# Fitting a helical minibinder to a DUF4157 domain

How can two helices cover a broad, oily surface and still suit the charged and polar groups beside it? That is the problem posed by this DUF4157 domain-containing protein from unclassified Acidobacteriota, whose site combines phenylalanines, leucines and valines with a patch of histidines and acidic residues.

Target sequence: MSLLKSFLPSIAPKVQGWIEEQRAKHIGGARVLTDGEHERLAGYFPDAALTAARVKTVQRIENPPFLEGLLKQAAFFGIRVQFDFNGVSGITFVDCILVKEKAPSADLLFHEMVHVEQYRQLGTEGFVQAYVRGMVDGGLVYERIPLEAIASEMTARFAAGEKFNVADELAASLRARGYLQDDNTGRQGKC

Starting 63-residue minibinder: QRRRRYDRSLALVVAALLAMYVLEELGDGQDDDDDEDGRRRSEELMRVARALFDAIQRMMRRQ

Predicted structure:
Amino acid sequence: MSLLKSFLPSIAPKVQGWIEEQRAKHIGGARVLTDGEHERLAGYFPDAALTAARVKTVQRIENPPFLEGLLKQAAFFGIRVQFDFNGVSGITFVDCILVKEKAPSADLLFHEMVHVEQYRQLGTEGFVQAYVRGMVDGGLVYERIPLEAIASEMTARFAAGEKFNVADELAASLRARGYLQDDNTGRQGKC
Amino acid sequence: QRRRRYDRSLALVVAALLAMYVLEELGDGQDDDDDEDGRRRSEELMRVARALFDAIQRMMRRQ
């Protein structure tokens, strides 16, 4: 696992570029939250986050353009695998939430909105750095990626009817993990 | 274990990129000046590549 950390400077910009490409591709066809969706999530997230979020129904995420090159390299080293990136139930690219259902559940939307707020607090570069580092540190286990674990834990609390401020608790959690800067007394440096 | 799969596509992209860079490094290691250290590094890179592909397949499997 420590060997993988040496690749993070090389892969982080490519992950960020892919996220930004996916957002740019989908944001124009995405809708705002419905009044019902907004009202259901109000009180958990800043109004600015709920207002900025966009939702688009898709059948699948397109394979990343580098996948064919990876398969060719794998075959050269005698590794035969088939990749199919068909697994999107919900994914967030900054403020653009992709879902498979026209009317996604409140729990799904809550989970993806936690990612929207993570992007808002960390910036896209900060989000990617935390995500890729967390994946390597967690041994390549999806459920151990801190940004995913935080979102899942908060979603379970939401589903149980707990009331809490996502932005406040997220800021505390990200600071405790060293993902946020020391001199950040206001979010994103805005007064 | 049955789990919701809301965001596995990003994790898959990260794993695939890691695998690509590990395999590229493995191919470049053919010109290593230290044969014993180079052989040990190549073996480690191959183990890591196989772990990445195992992780990718696990993340792609439906529950």

Every structure and binding outcome here is computed, so each is a plausible estimate rather than a measurement. Each round makes several swaps in the running best, initially the starting design.

## Round 1: R3K + A51I + F53M

Is R3K + A51I + F53M tolerated without loss of affinity? Yes, predicted affinity is about unchanged, and the starting design stays.

In the binder's second helix, Met53 keeps target Ile79 and Val81 but gives up the ring's contacts with Leu70, Ala74 and Phe83. Binder position 51 still only grazes target Leu140, and loop position 3 has no lasting partner either way.

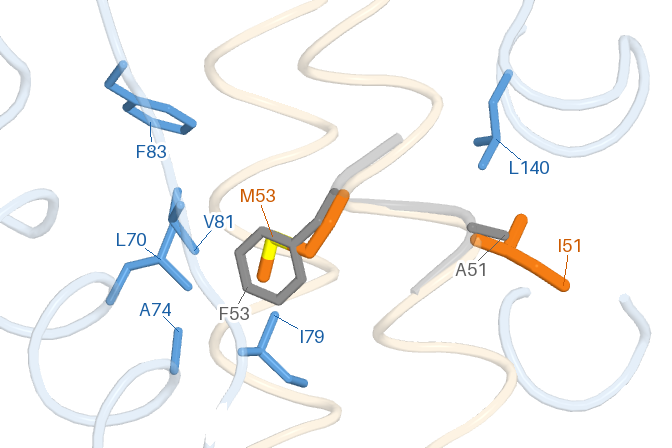
F53M and A51I, with old side chains gray, new ones orange, and target residues including Ile79, Val81 and Leu140 blue. These views use one predicted model apiece and draw its polar contacts as dashes; the description keeps to bonds found in a majority of the models.

## Round 2: R3K + A11Q

Does R3K + A11Q weaken binding? Yes, the prediction is that it does, so neither swap is kept.

The binder's first-helix Ala11 rests on target Met135. Glutamine also reaches Tyr131, Tyr142 and Ile145 and adds hydrogen bonds, but binder Arg8 loses its salt bridge to target Glu143. With position 3 still unengaged, the larger residue at 11 may be unsettling its neighbours.

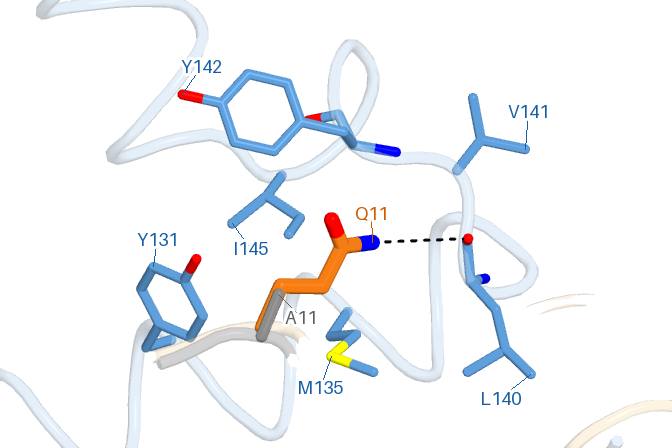
A11Q among target Tyr131, Met135, Tyr142 and Ile145.

## Round 3: S9G + A15L

True or false: S9G + A15L would outperform the running best. True, it is predicted to bind better, and both swaps carry forward.

In the first helix, binder Ala15 hardly reaches target Met135, whereas leucine lies against both Met135 and Leu140. Binder position 9 makes only glancing contact before and after. Burying more oily surface at 15 is a likely explanation, although the swaps are not tested separately.

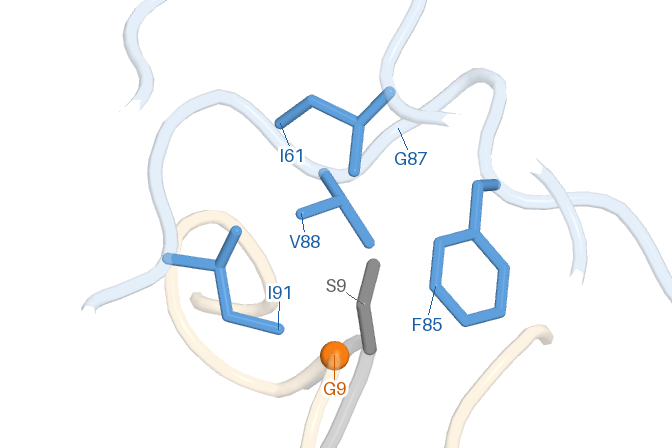
S9G near target Phe85, Val88 and Ile91.

## Round 4: R5N + M20Q + Q57E

Can the binder take R5N + M20Q + Q57E without losing affinity? Yes, modelled affinity holds about level, and the running best stands.

Binder Gln20 leans on target Phe66 as methionine does, perhaps because the side chains are similar in length. Binder Glu57 firms up a faint contact with target Val81, while Asn5 drops arginine's light touch on target Gly87 and Val88.

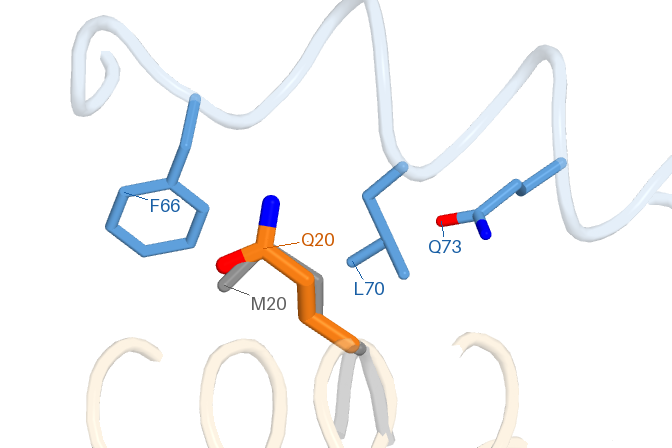
M20Q beside target Phe66, Leu70 and Gln73.

## Round 5: F53M + R58F + M59A

Does F53M + R58F + M59A weaken binding? No, computed binding looks unaffected, and nothing is adopted.

Binder Met53 again holds only target Ile79 and Val81. Further along that helix, Phe58 finds no stable partner, and Ala59 loses methionine's packing against target Met135 and Tyr142. The tie suggests that these lost contacts are dispensable here.

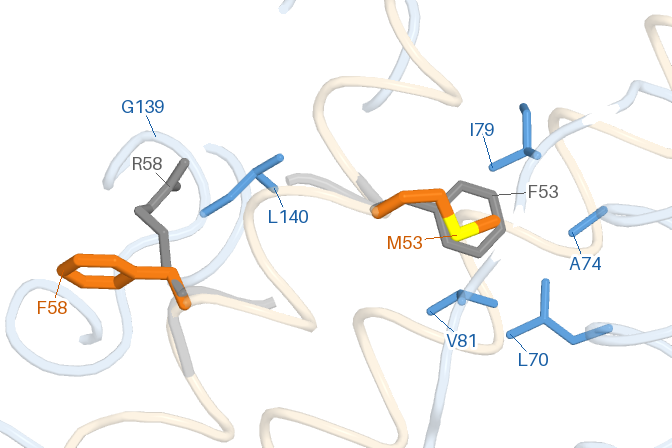
F53M and R58F with target Ile79, Val81, Gly139 and Leu140.

## Round 6: L15F + F53W

True or false: L15F + F53W would beat the running best. False, it is predicted to bind far worse and is discarded.

Binder Phe15 meets the same target residues as leucine, Met135 and Leu140, but binder Met59 loses its hold on Met135. Binder Trp53 trades target Leu70 and Ala74 for Arg80. Either enlargement could strain the fit, and this round cannot separate them.

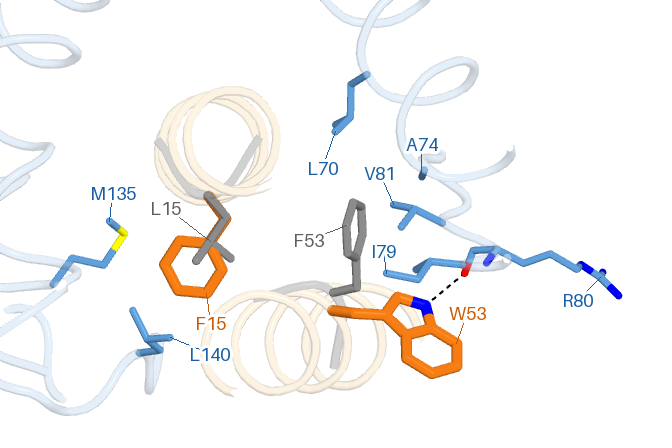
F53W and L15F with target Ile79, Arg80, Met135 and Leu140.

## Round 7: V14T + Y21G + E36P

Is V14T + Y21G + E36P tolerated? Yes, expected affinity is much the same, leaving the running best in place.

Binder Thr14 retains target Val132 and Met135 but loses Val15 and Tyr131. Removing the binder's Tyr21 ring sacrifices packing along target Phe7, Ser10, Ile11 and Lys14, while binder position 36 stays off the interface. The contacts do not explain why this costs so little.

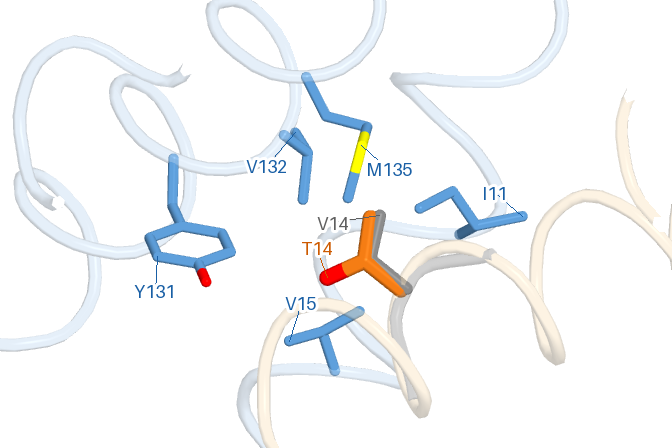
V14T among target Val15, Tyr131, Val132 and Met135.

## Round 8: A16M + F53L

Does A16M + F53L loosen binding? No, predicted binding is about equal, and the swaps are set aside.

Binder Ala16 touches target Phe66 and Phe83, and methionine adds Pro64, Leu67, Leu70 and Phe85. Binder Leu53 keeps the ring's partners except target Ala74. There seems to be room at 16, though filling it brings no net gain in this pairing.

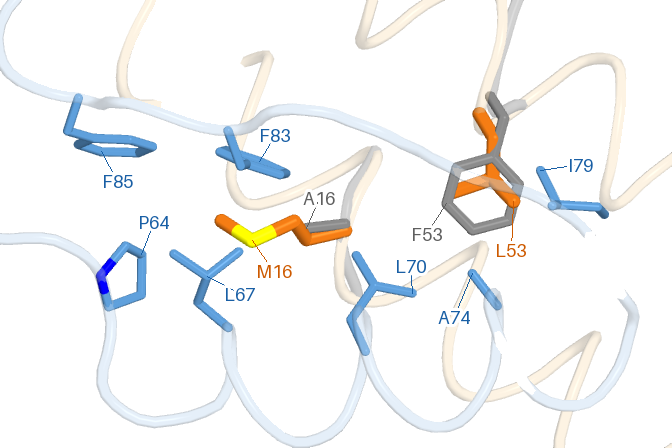
A16M and F53L with target Pro64, Leu70, Ile79 and Phe83.

## Round 9: L15F + Y21F + E25D

True or false: L15F + Y21F + E25D would bind better than the running best. False, its modelled binding is far weaker, and it is dropped.

All three first-helix positions keep their target partners: Met135 and Leu140 for 15, the helix face from Phe7 to Lys14 for 21, and Phe7 for 25. Binder Leu17, however, loses target Ile11. Both designs with Phe15 fare badly, suggesting that a rigid ring fits poorly there, though neither isolates it.

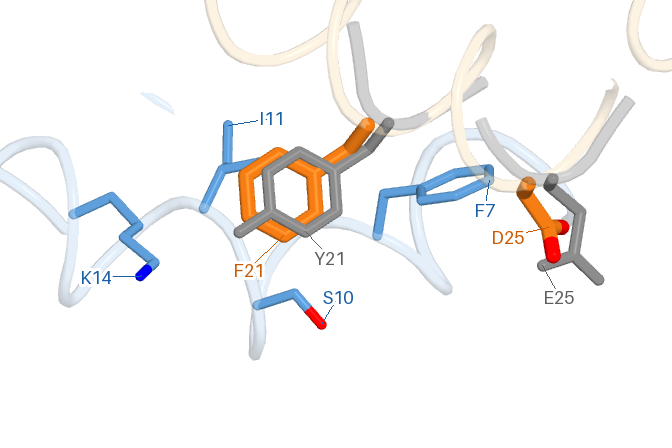
Y21F and E25D along target Phe7, Ser10, Ile11 and Lys14.

## Round 10: D7N + R8V + E44Y

Does affinity survive D7N + R8V + E44Y? Yes, it is computed to be about unchanged, so the running best remains.

The binder's loop residue Asp7 sits near the like charges of target Glu112 and Glu148, whereas neutral asparagine hydrogen-bonds to target His115. Binder Val8 keeps target Tyr142 but loses the Glu143 salt bridge, which binder Arg62 takes up, possibly compensating. Binder position 44 still meets target Leu3.

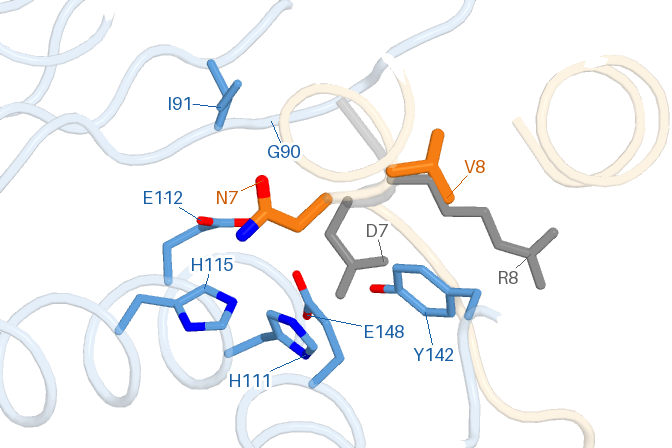
D7N and R8V near target Glu112, His115, Tyr142 and Glu148.

## Round 11: D7S + A16K + E24R

Does D7S + A16K + E24R weaken binding? No, the prediction shows little difference, and none is retained.

Binder Ser7 removes a charge near the target's acids and rests on its His111. Binder Lys16 hydrogen-bonds to target Asn63 and lies along Leu67, Leu70 and Phe85. Binder Arg24 loses glutamate's hydrogen bond to target Gln73, so gains and losses may cancel.

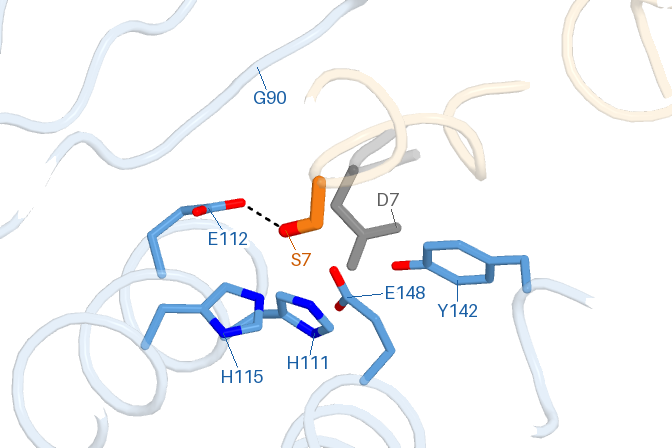
D7S beside target His111, Glu112 and Glu148.

## Round 12: R8V + Y21A + M59E

True or false: R8V + Y21A + M59E would outperform the running best. True, its predicted binding is stronger, and all three swaps carry forward.

Binder Glu59 exchanges methionine's contact with target Met135 for a hydrogen bond to the Tyr142 backbone, despite nearby Glu143. Binder Val8 stays on Tyr142, while binder Arg5 takes over the Glu143 salt bridge. Binder Ala21 keeps only target Phe7. The rearranged polar contacts may explain the gain, but no single swap can claim it.

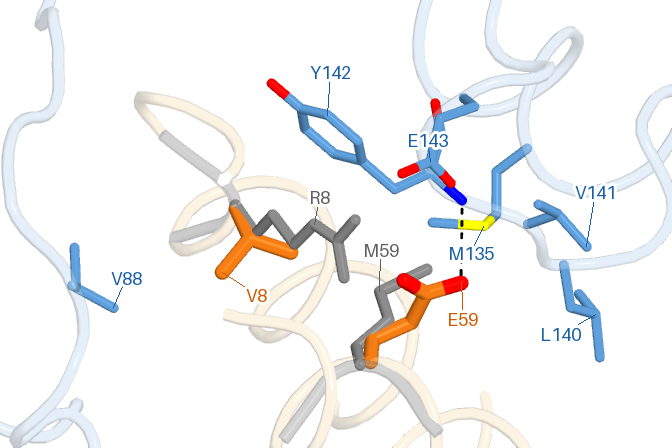
M59E and R8V around target Met135, Tyr142 and Glu143.

## Round 13: V14K + L52S + Q63R

Is V14K + L52S + Q63R tolerated without loss of affinity? No, predicted affinity falls sharply, and the variant is rejected.

Binder Lys14 puts a charge where valine nestles among target Val15, Tyr131, Val132 and Met135, probably at a high cost in lost hydration. Binder Ser52 gives up leucine's packing against target Leu4 and Leu140, and terminal Arg63 loses a hydrogen bond to the target's Val88 backbone. Each could contribute.

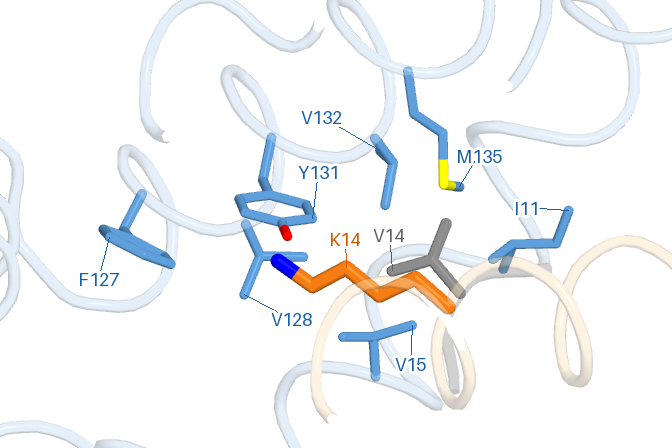
V14K among target Val15, Tyr131, Val132 and Met135.

## Round 14: L15M + Q57L

Does L15M + Q57L weaken binding? No, modelled binding looks unaffected, and the running best stays.

Binder Met15 preserves contact with target Met135 and Leu140, consistent with a preference for flexible, oily side chains there. Binder Leu57 keeps target Val81 and exchanges a hydrogen bond to the Gln82 backbone for packing against Phe83, apparently an even trade.

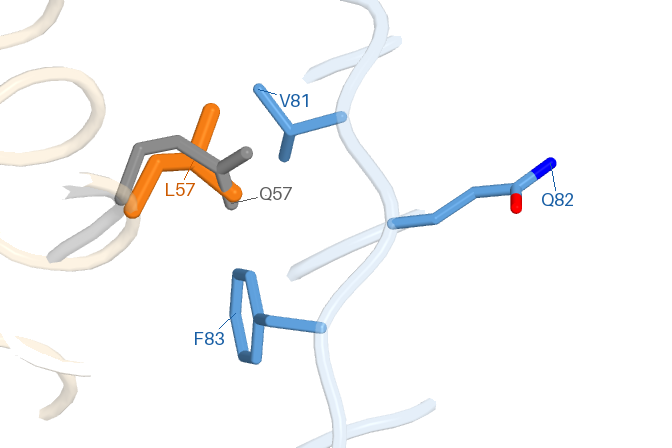
Q57L beside target Val81, Gln82 and Phe83.

## Round 15: L52F + Q63E

True or false: L52F + Q63E would surpass the running best. False, it is expected to bind more weakly and is not kept.

Binder Phe52 has leucine's partners, target Leu4 and Leu140, so its bulk reaches nothing new. Binder Glu63 loses the hydrogen bond to the target's Val88 backbone, as arginine does. Crowding, the missing bond or both may be responsible.

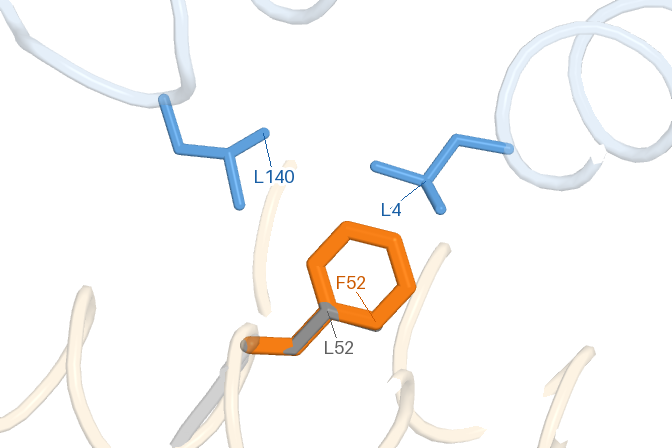
L52F with target Leu4 and Leu140.

## Round 16: Y6R + M20Q + Q30L

Can the binder accept Y6R + M20Q + Q30L without losing affinity? Yes, computed affinity is about the same, and the running best holds.

Binder Tyr6 makes backbone hydrogen bonds with target Ser89 and Gly90 and covers Leu108 and His111. Arginine turns instead to target Tyr142 and Glu143, while binder Arg5 moves to Ser89 and Leu108, an exchange that may compensate. Binder Gln20 eases off target Phe66 and Leu70, and binder position 30 remains marginal.

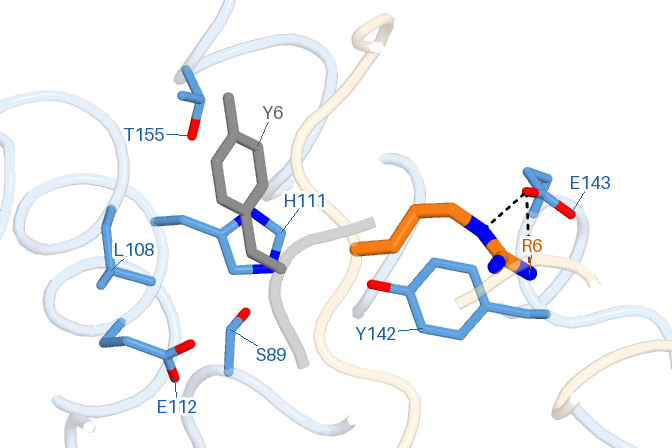
Y6R with target Ser89, Leu108, Tyr142 and Glu143.

## Round 17: L17M + E59R

Does L17M + E59R weaken binding? Yes, predicted binding declines, so both swaps are left behind.

Binder Met17 keeps target Lys14, Val15 and Phe66 but loses Ile11. Binder Arg59 gains a salt bridge to target Glu143 yet forfeits the hydrogen bond to the Tyr142 backbone, and binder Asp7 and Arg58 also lose hydrogen bonds. Pairing the charges apparently cannot offset the other changes.

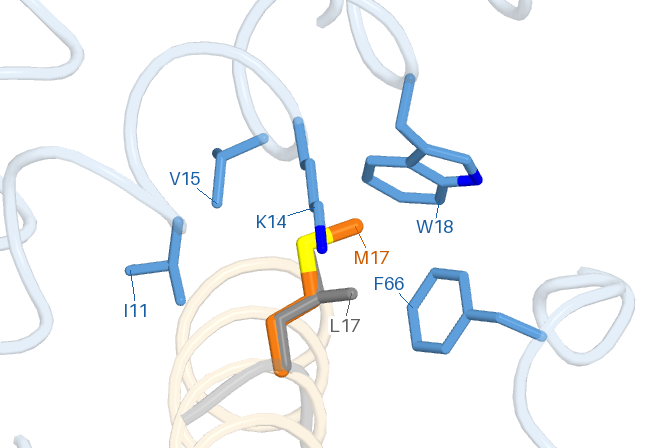
L17M among target Ile11, Lys14, Val15 and Phe66.

## Round 18: L10H + V22Y + F53Y

True or false: L10H + V22Y + F53Y would outperform the running best. False, it is predicted to bind far worse and is not adopted.

Beforehand, binder Leu10 sits against target Ile19, Phe127 and Tyr131, Val22 against target Phe7, and Phe53 against the target's patch around Ile79. Each swap brings a polar ring to an oily contact, which may be the trouble. The variant cannot be placed reliably on the target, so its contacts are unknown.

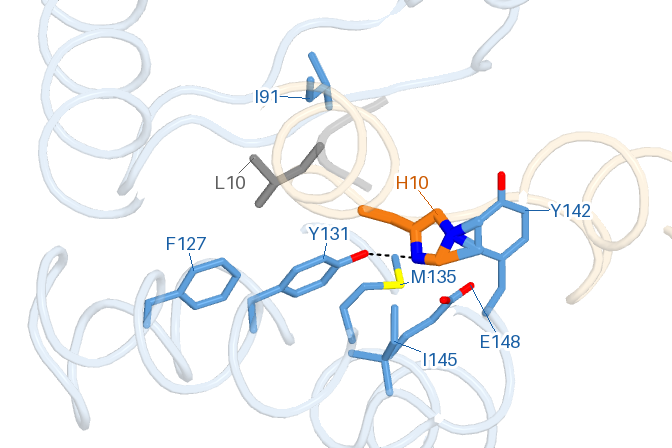
L10H with target Ile91, Phe127, Tyr131 and Ile145.

## What this target wants

The best design carries S9G + A15L and R8V + Y21A + M59E, and is predicted to bind far better than the start.

Its sequence: QRRRRYDVGLALVVLALLAMAVLEELGDGQDDDDDEDGRRRSEELMRVARALFDAIQREMRRQ

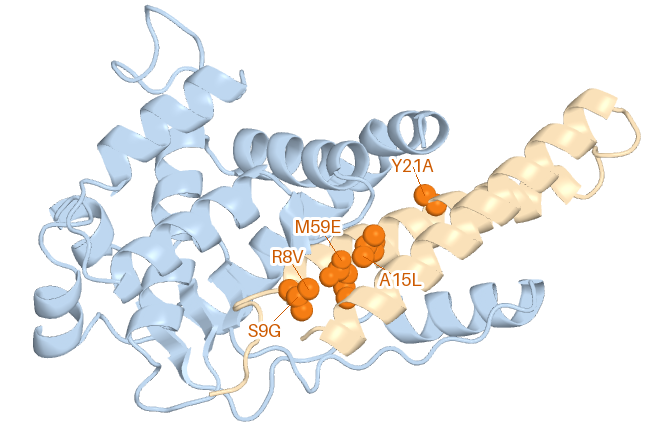
The whole final complex, with the target pale blue, the binder pale orange and side chains that differ from the start as orange spheres.

The predictions favor an aliphatic face on the binder's first helix, with Leu10, Val14, Leu15 and Leu17 covering target Ile11, Val15, Tyr131, Met135 and Leu140. On the second helix, they favor Leu52 against target Leu4 and Leu140, and an oily residue at 53, where methionine and leucine also appear in tied designs.

Among polar contacts, they favor hydrogen bonds to the target's backbone, from binder Glu59 to Tyr142 and from binder Gln63 to Val88. Small residues suffice at binder positions 9, 11 and 21, while 7 and 16 accept varied chemistry.

In the binder, the predictions argue against glutamine at 11, lysine at 14, phenylalanine at 15, serine or phenylalanine at 52, and arginine at 59. They also cast doubt on histidine at 10, tyrosine at 22, and rings larger than phenylalanine at 53. Because every swap comes with others, each of these preferences remains an inference.